Nanobody substitutions against a Sphingomonadales gamma-glutamylcyclotransferase AIG2-like domain-containing protein

Target sequence: MKLFFYGVLMEHLAGRDVCDMLVGIGPGLPAWACGTLYAVPDPQGWYPALLPGTGRVQGMLHDAETVDLAALDHFEGVNTHDPLTGDYRRAEIEAKTAVGARLRVQAYLWNHAVGKNLIRLPAGDFSSWLKQMRRRPFGDV

Starting nanobody (VHH) sequence: EVQLVESGGGLVQTGDSLRLSCAASGSTYGFSAMAWFRQAPGKQRELVARVGLRGFKIYADFAKVRFTISRDTAKQTVYLQMSSLRPEDTAVYYCAVNFFNRWYWGQGTQVTVSS

Predicted starting complex, target first:
């Protein structure tokens, strides 16, 4: 199976706890997915929310055959049947690679309504937005 | 084993404030969510407020203005600050935590608001 990361799970944004959960993950490949990207504010840093949509979202695609998905799902607060526990749901989406390959992959999608506190990222690039706005990602010490 | 220790309930008067605390233990990865529910006599248990691992908060409509949920990750403790209490807030308040898609519940603490 393949995972599409677009936020704090990406290697250059990942904190120590995330890196420990991702031991054995395959190398990252740049990819894009259709969707609408938002930034979620928190006192401990910013994290992204991906929703269905027509925008272009940049991310990294990884082979996740050996990843501990249960631990990763717990870190993402995944519970697709209970919004009280799940901030995200893991779902199949289509991703596109730089060479135009279309792949069915897994990604973490935001599981709540978009409120006034979320900031739309029209460029679809969470890493660039953090750098441009001088913001810290969630989990950065 | 997940264990929950609730405190802070009691008898107060209309307009008073009260702070509930719940200390949780038994998690290696922390809890994906921590929450307060309440159950008034003859009513179903209902959400008061919930906070996720990354701090995202959800409030019931009746709680949005008067109540504040927070968590202390280092202590694995969740708090409910209740302000402007009313008699209709009288209920047993239950701490709850989620660990790997399973809810664990405290024994409940009574809050009684007199006229």
């Amino acid at each position: 199976m393949k995972l599409f990361f677009y936020g704090v799970l990406m290697e250059h944004l990942a904190g120590r706890d995330v890196c420990d959960m991702l031991v054995g993950i395959g190398p990252g490949l740049p990819a894009w997915a259709c969707g609408t990207l938002y930034a979620v504010p928190d006192p401990q840093g910013w994290y992204p929310a991906l929703l269905p949509g027509t925008g272009r979202v940049q991310g990294m695609l990884h082979d996740a055959e050996t990843v501990d998905l249960a631990a990763l799902d717990h870190f993402e607060g995944v519970n697709t049947h209970d919004p009280l526990t799940g901030d995200y749901r893991r779902a199949e989406i289509e991703a596109k690679t730089a060479v135009g390959a279309r792949l069915r992959v897994q990604a973490y999608l935001w599981n709540h309504a978009v409120g006034k506190n979320l900031i739309r990222l029209p460029a679809g690039d969470f890493s660039s937005w953090l750098k441009q706005m001088r913001r810290r990602p969630f989990g950065d010490v | 084993e997940v264990q929950l220790v609730e405190s802070g309930g009691g008898l107060v008067q209309t307009g008073d404030s009260l702070r509930l605390s719940c200390a949780a233990s038994g998690s290696t990865y922390g809890f994906s969510a921590m929450a307060w529910f309440r159950q008034a006599p003859g009513k179903q248990r209902e959400l008061v407020a919930r906070v996720g691992l990354r701090g995202f908060k959800i409030y019931a409509d009746f709680a949005k203005v008067r109540f504040t949920i927070s968590r202390d990750t280092a202590k694995q403790t969740v708090y409910l600050q209740m302000s402007s209490l009313r008699p209709e807030d009288t209920a047993v308040y239950y701490c709850a935590v989620n660990f790997f898609n399973r809810w664990y519940w405290g024994q409940g603490t009574q809050v009684t608001v007199s006229s």

In the starting complex, the binder's CDR1 and CDR3 meet a helical patch of the target around A71 and H74. CDR2 reaches target F75, E76 and F138, along with the strand residues V40, Y47 and W110. Several binder residues, including some in the framework, lie against the target stretch from L84 to D87. Numbering is sequential along each chain and follows no antibody scheme. All structures and binding outcomes here are computed, and none has been checked by experiment.

Each variant is compared with the parent sequence, the best design up to that point.

1. F100M, in CDR3, is predicted to weaken binding. Binder F100 rests against target A71 and H74, and the methionine variant cannot be placed reliably on the target. A flat, rigid ring probably suits this helical surface better than a flexible side chain, even a hydrophobic one. F100 stays.

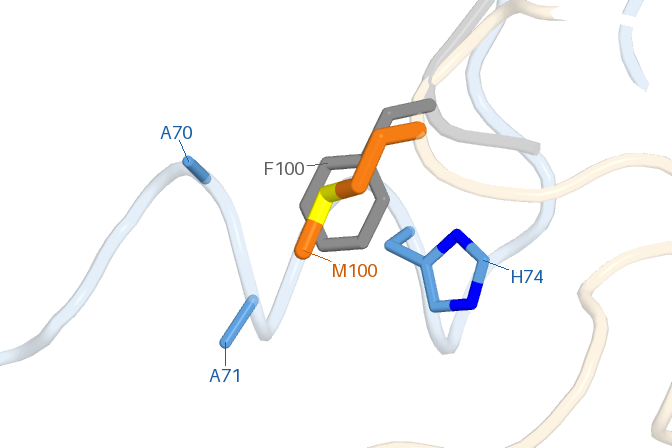
F100M near target A70, A71 and H74, with the old side chain in gray, the new one in orange and target residues in blue. Dashes in these pictures mark polar contacts in a single prediction; the text goes by what most predictions agree on, which may be fewer bonds.

2. R50V+N98T+F99S is expected to reduce affinity sharply. In the parent sequence, R50 of CDR2 forms a salt bridge with target D87, touches L84 and hydrogen-bonds to its backbone. In CDR3, N98 contacts target T85 and F99 contacts target H74. The variant has no dependable binding geometry. Losing a charge pair and an aromatic ring could both matter, but their effects cannot be separated. None of the substitutions is kept.

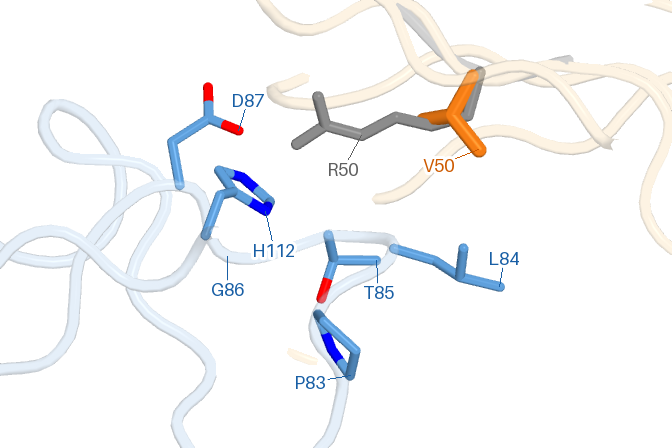
R50V, with the variant overlaid on the earlier pose, near target L84, T85 and D87.

3. With G52F, in CDR2, predicted affinity increases. The glycine only grazes target D87, whereas phenylalanine lies against the target loop residues G86, D87 and H112, apparently filling unused space. The binder also shifts: its S32 gains contact with target H74, and its R54 hydrogen-bonds to target Y88. Binder R50 leaves target L84 for a hydrogen bond to the T85 backbone, while binder A33 loses contact with T85. G52F is carried forward.

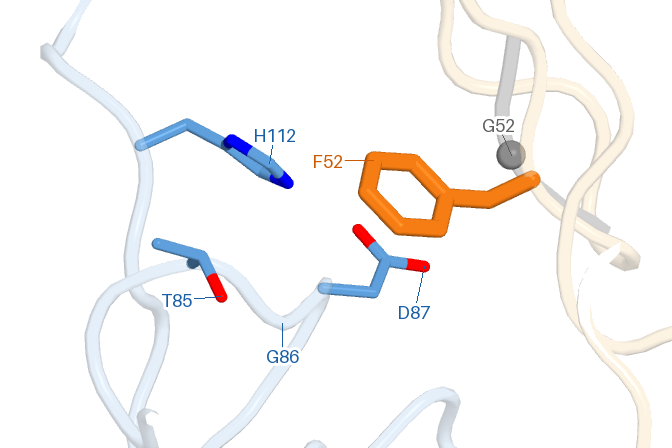
G52F beside target G86, D87 and H112.

4. The CDR1 variant F31L is predicted to bind much more weakly. Binder F31 makes only marginal contact with target H74, yet leucine leaves the complex without a credible pose. Direct contacts do not explain a loss this large, though an effect on the shape of CDR1 is possible. F31 stays.

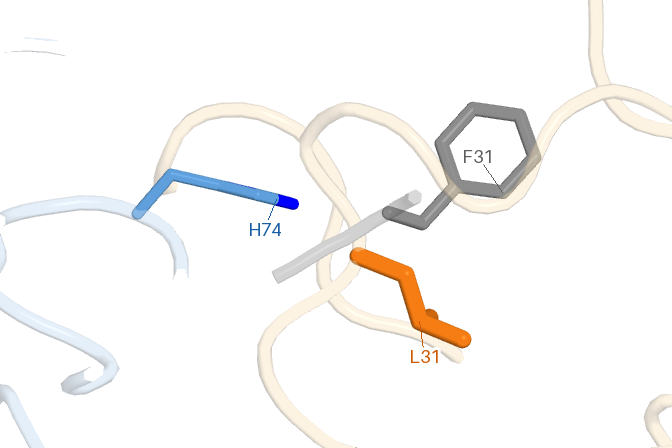
F31L next to target H74.

5. N101G, in CDR3, is expected to reduce affinity. The asparagine sits against the target loop at N79, T80 and H81, hydrogen-bonding to both the backbone and side chain of T80. Glycine merely brushes N79 and H81, and binder R54 also loses contact with target F75. An amide can both donate and accept hydrogen bonds, which likely suits this polar loop. N101 is retained.

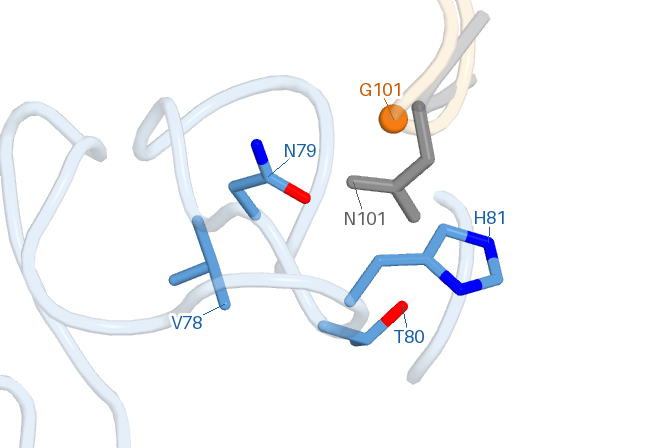
N101G against target N79, T80 and H81.

6. With Y29T, in CDR1, predicted affinity decreases. Binder Y29 has no stable target contact in the current parent sequence, and threonine scarcely reaches target H74. The losses appear elsewhere: binder L53 leaves target F75, and binder F100 loses both its contact with target A71 and its backbone hydrogen bond to H74. This suggests that position 29 influences how the other loops seat. The substitution is dropped.

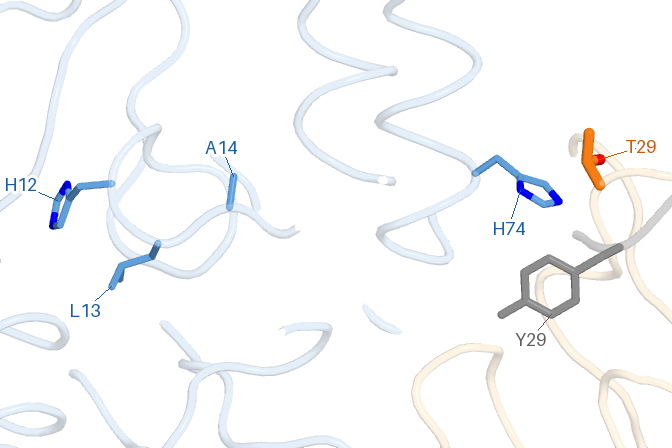
Y29T with target H12, L13, A14 and H74.

7. G30P, in CDR1, is predicted to strengthen binding. Proline preserves the backbone hydrogen bond that glycine makes to target H74 and adds packing against F75. Its ring offers a small nonpolar surface and restricts the backbone, so it may also hold the loop in a useful shape. G30P joins the parent sequence.

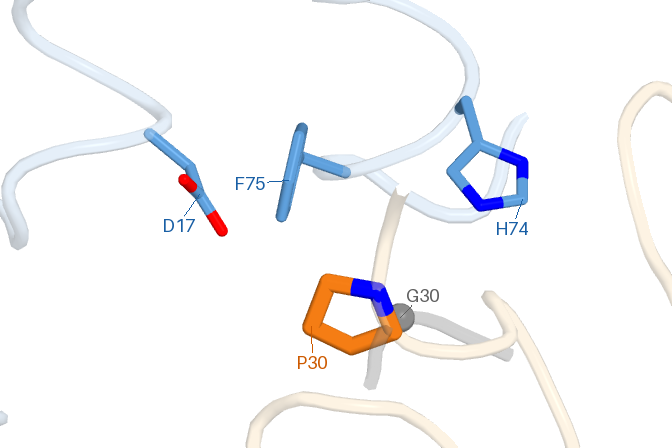
G30P near target D17, H74 and F75.

8. F56Y, in CDR2, leaves predicted affinity essentially unchanged. Either ring lies against target W110 and H112, and the added hydroxyl gains no hydrogen bond to the target. The parent sequence keeps F56.

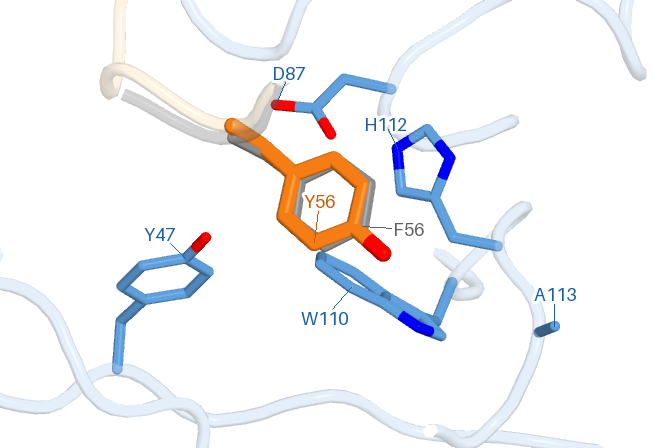
F56Y beside target W110 and H112.

9. G55N, in CDR2, is expected to enhance affinity. Glycine hardly touches target D42, while asparagine both packs against this loop residue and hydrogen-bonds to it. The amide is a natural donor for an aspartate carboxylate, which plausibly accounts for the gain. G55N is carried forward.

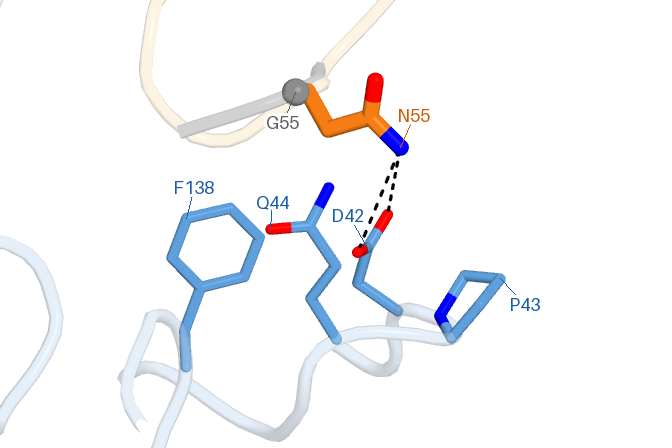
G55N alongside target D42, P43 and Q44.

10. Y29N is predicted to weaken binding greatly. In the present parent sequence, binder Y29 packs against target A71 and F75, but asparagine holds no lasting contact. Binder P30 also loses target F75, and binder F100 loses its backbone hydrogen bond to target H74. Binder R54 gains contact with target F75 and a hydrogen bond to Y88, without making up the difference. As with threonine, a short polar side chain here seems to loosen the fit along the helix. Y29 stays.

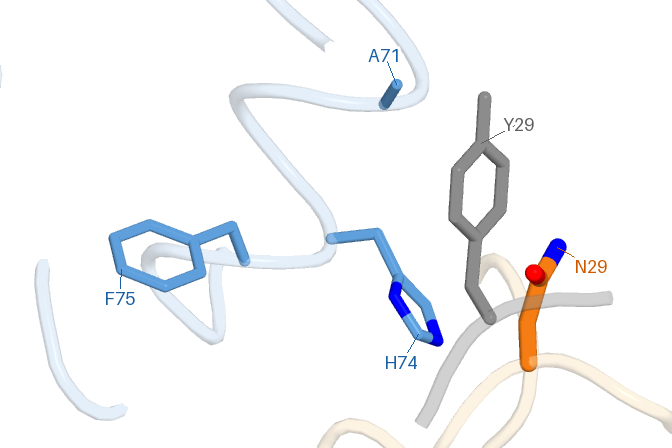
Y29N near target A71, H74 and F75.

11. The F56R variant is predicted to bind about as tightly as the parent sequence. Arginine maintains the packing against target W110 and H112, adding a salt bridge to D42 and a hydrogen bond to Y47. Binder R54 and N101 gain hydrogen bonds to the backbones of target F75 and V78, respectively. However, binder Y29 loses target A71, and binder N101 loses its packing against target N79 and H81. The gains and losses may cancel, and F56 is retained.

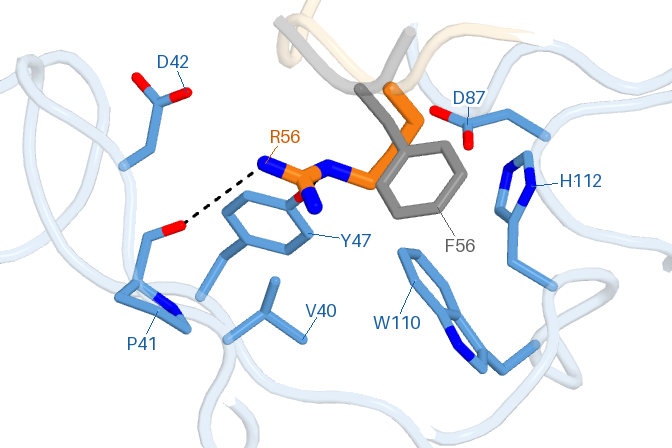
F56R among target D42, Y47, W110 and H112.

12. With N101K, predicted affinity decreases steeply. Binder N101 fits along target N79 to H81 and hydrogen-bonds to T80, whereas the lysine variant yields no trustworthy pose. Lysine is longer and charged, and its side chain cannot accept a hydrogen bond, so it probably cannot reproduce that close fit. The parent sequence is unchanged.

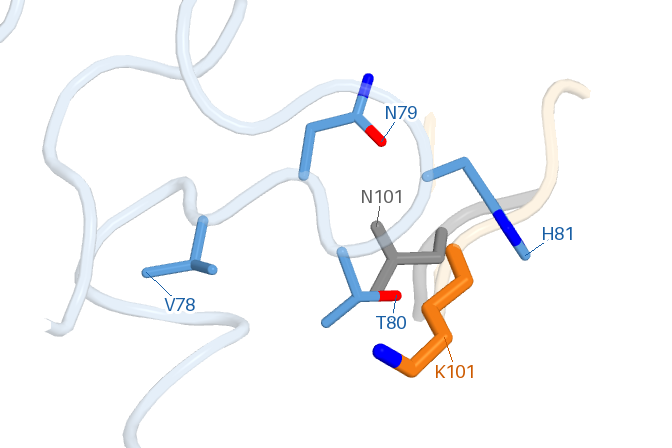
N101K, with the variant overlaid on the earlier pose, beside target V78 to H81.

13. Y29R+F31I+R54K is predicted to bind more tightly. At binder position 29, tyrosine's packing against target A71 and F75 gives way to glancing arginine contacts with M21, D68 and A71. Binder I31, like F31, only skims target H74. Binder K54 keeps the salt bridge to target E76, the backbone hydrogen bond to Y47 and the packing against Y47, Y88 and F138. It also picks up target F75, which binder P30 loses. Lysine may fit this aromatic pocket well, but no single substitution can be credited. All three are carried forward.

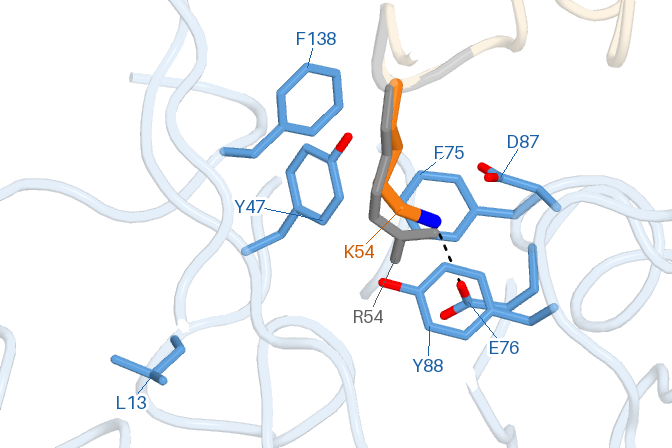
R54K among target Y47, F75, E76, Y88 and F138.

14. R29L+N98Y+N101G is expected to reduce affinity substantially. Binder L29 lacks even the light contacts of arginine. Binder Y98 packs against and hydrogen-bonds to target N79, where N98 only grazes H74. Binder G101 makes a backbone hydrogen bond to target H81 but gives up the interactions with T80. That loss likely contributes, since N101G alone is unfavorable in variant 5, though the other substitutions may share the cost. None is kept.

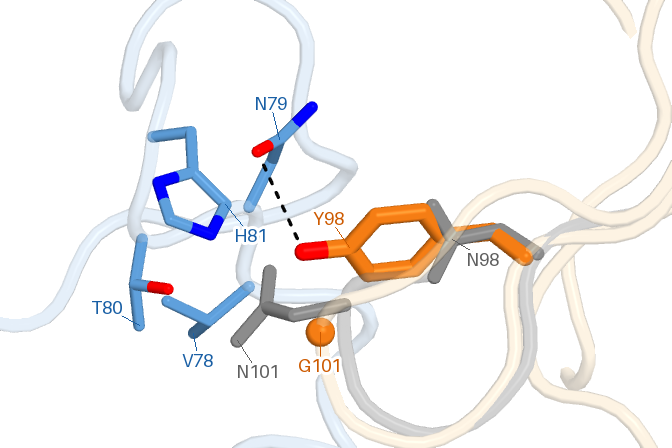
N101G and N98Y beside target N79, T80 and H81.

15. N101R is predicted to weaken binding severely. Binder N101 packs against and hydrogen-bonds to target T80, and with arginine no reliable complex emerges. Together with the glycine and lysine variants, this suggests that the loop favors a compact, neutral hydrogen-bonding partner. N101 stays.

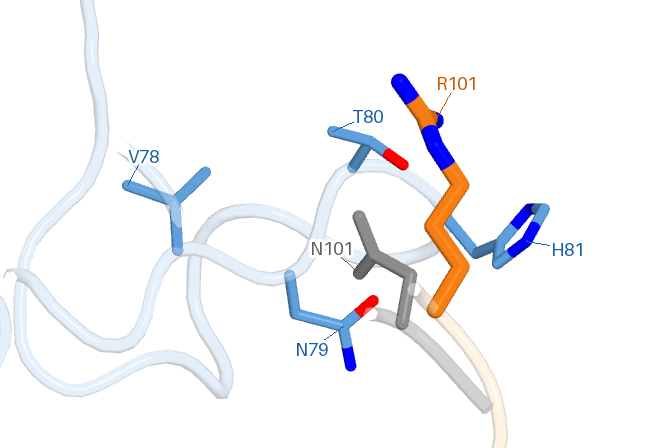
N101R, with the variant overlaid on the earlier pose, near target V78 to H81.

The best design overall is variant 13, which carries Y29R+G30P+F31I+G52F+R54K+G55N. Its interface is modelled with confidence, and it is predicted to bind far more tightly than the starting nanobody.

Final sequence: EVQLVESGGGLVQTGDSLRLSCAASGSTRPISAMAWFRQAPGKQRELVARVFLKNFKIYADFAKVRFTISRDTAKQTVYLQMSSLRPEDTAVYYCAVNFFNRWYWGQGTQVTVSS

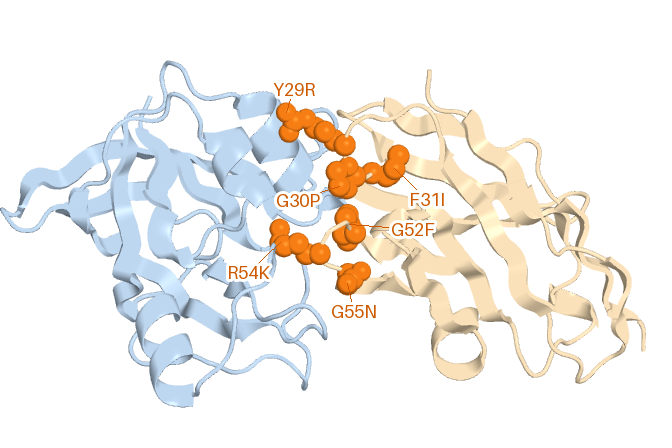
The whole final complex, with the target in pale blue, the binder in pale orange and side chains that differ from the start as orange spheres.

Against this target, the predictions favor a CDR2 that combines aromatic packing with polar partners for acidic residues. Binder F52 covers target G86, D87 and H112, and binder N55 hydrogen-bonds to target D42. Position 54 suits a long, positive side chain that lies among target Y47, Y88 and F138 while pairing with E76. Binder L53 adds nonpolar contact with target F75 and F138, as does binder I58 with target H112. Position 56 is more tolerant, with phenylalanine, tyrosine and arginine all packing against target W110 and H112.

On the target helix, the favored arrangement surrounds H74 with binder P30, S32, F99 and F100, and phenylalanine is preferred to methionine at 100. At target T80, binder N101 outperforms every replacement tried.

The predictions argue against glycine or long, positive side chains at binder position 101, short polar ones at 29, and the combination R50V+N98T+F99S. They also disfavor leucine at 31, although isoleucine is accommodated there alongside other substitutions. Positions 29 and 31 deserve care even when they make little direct contact with the target.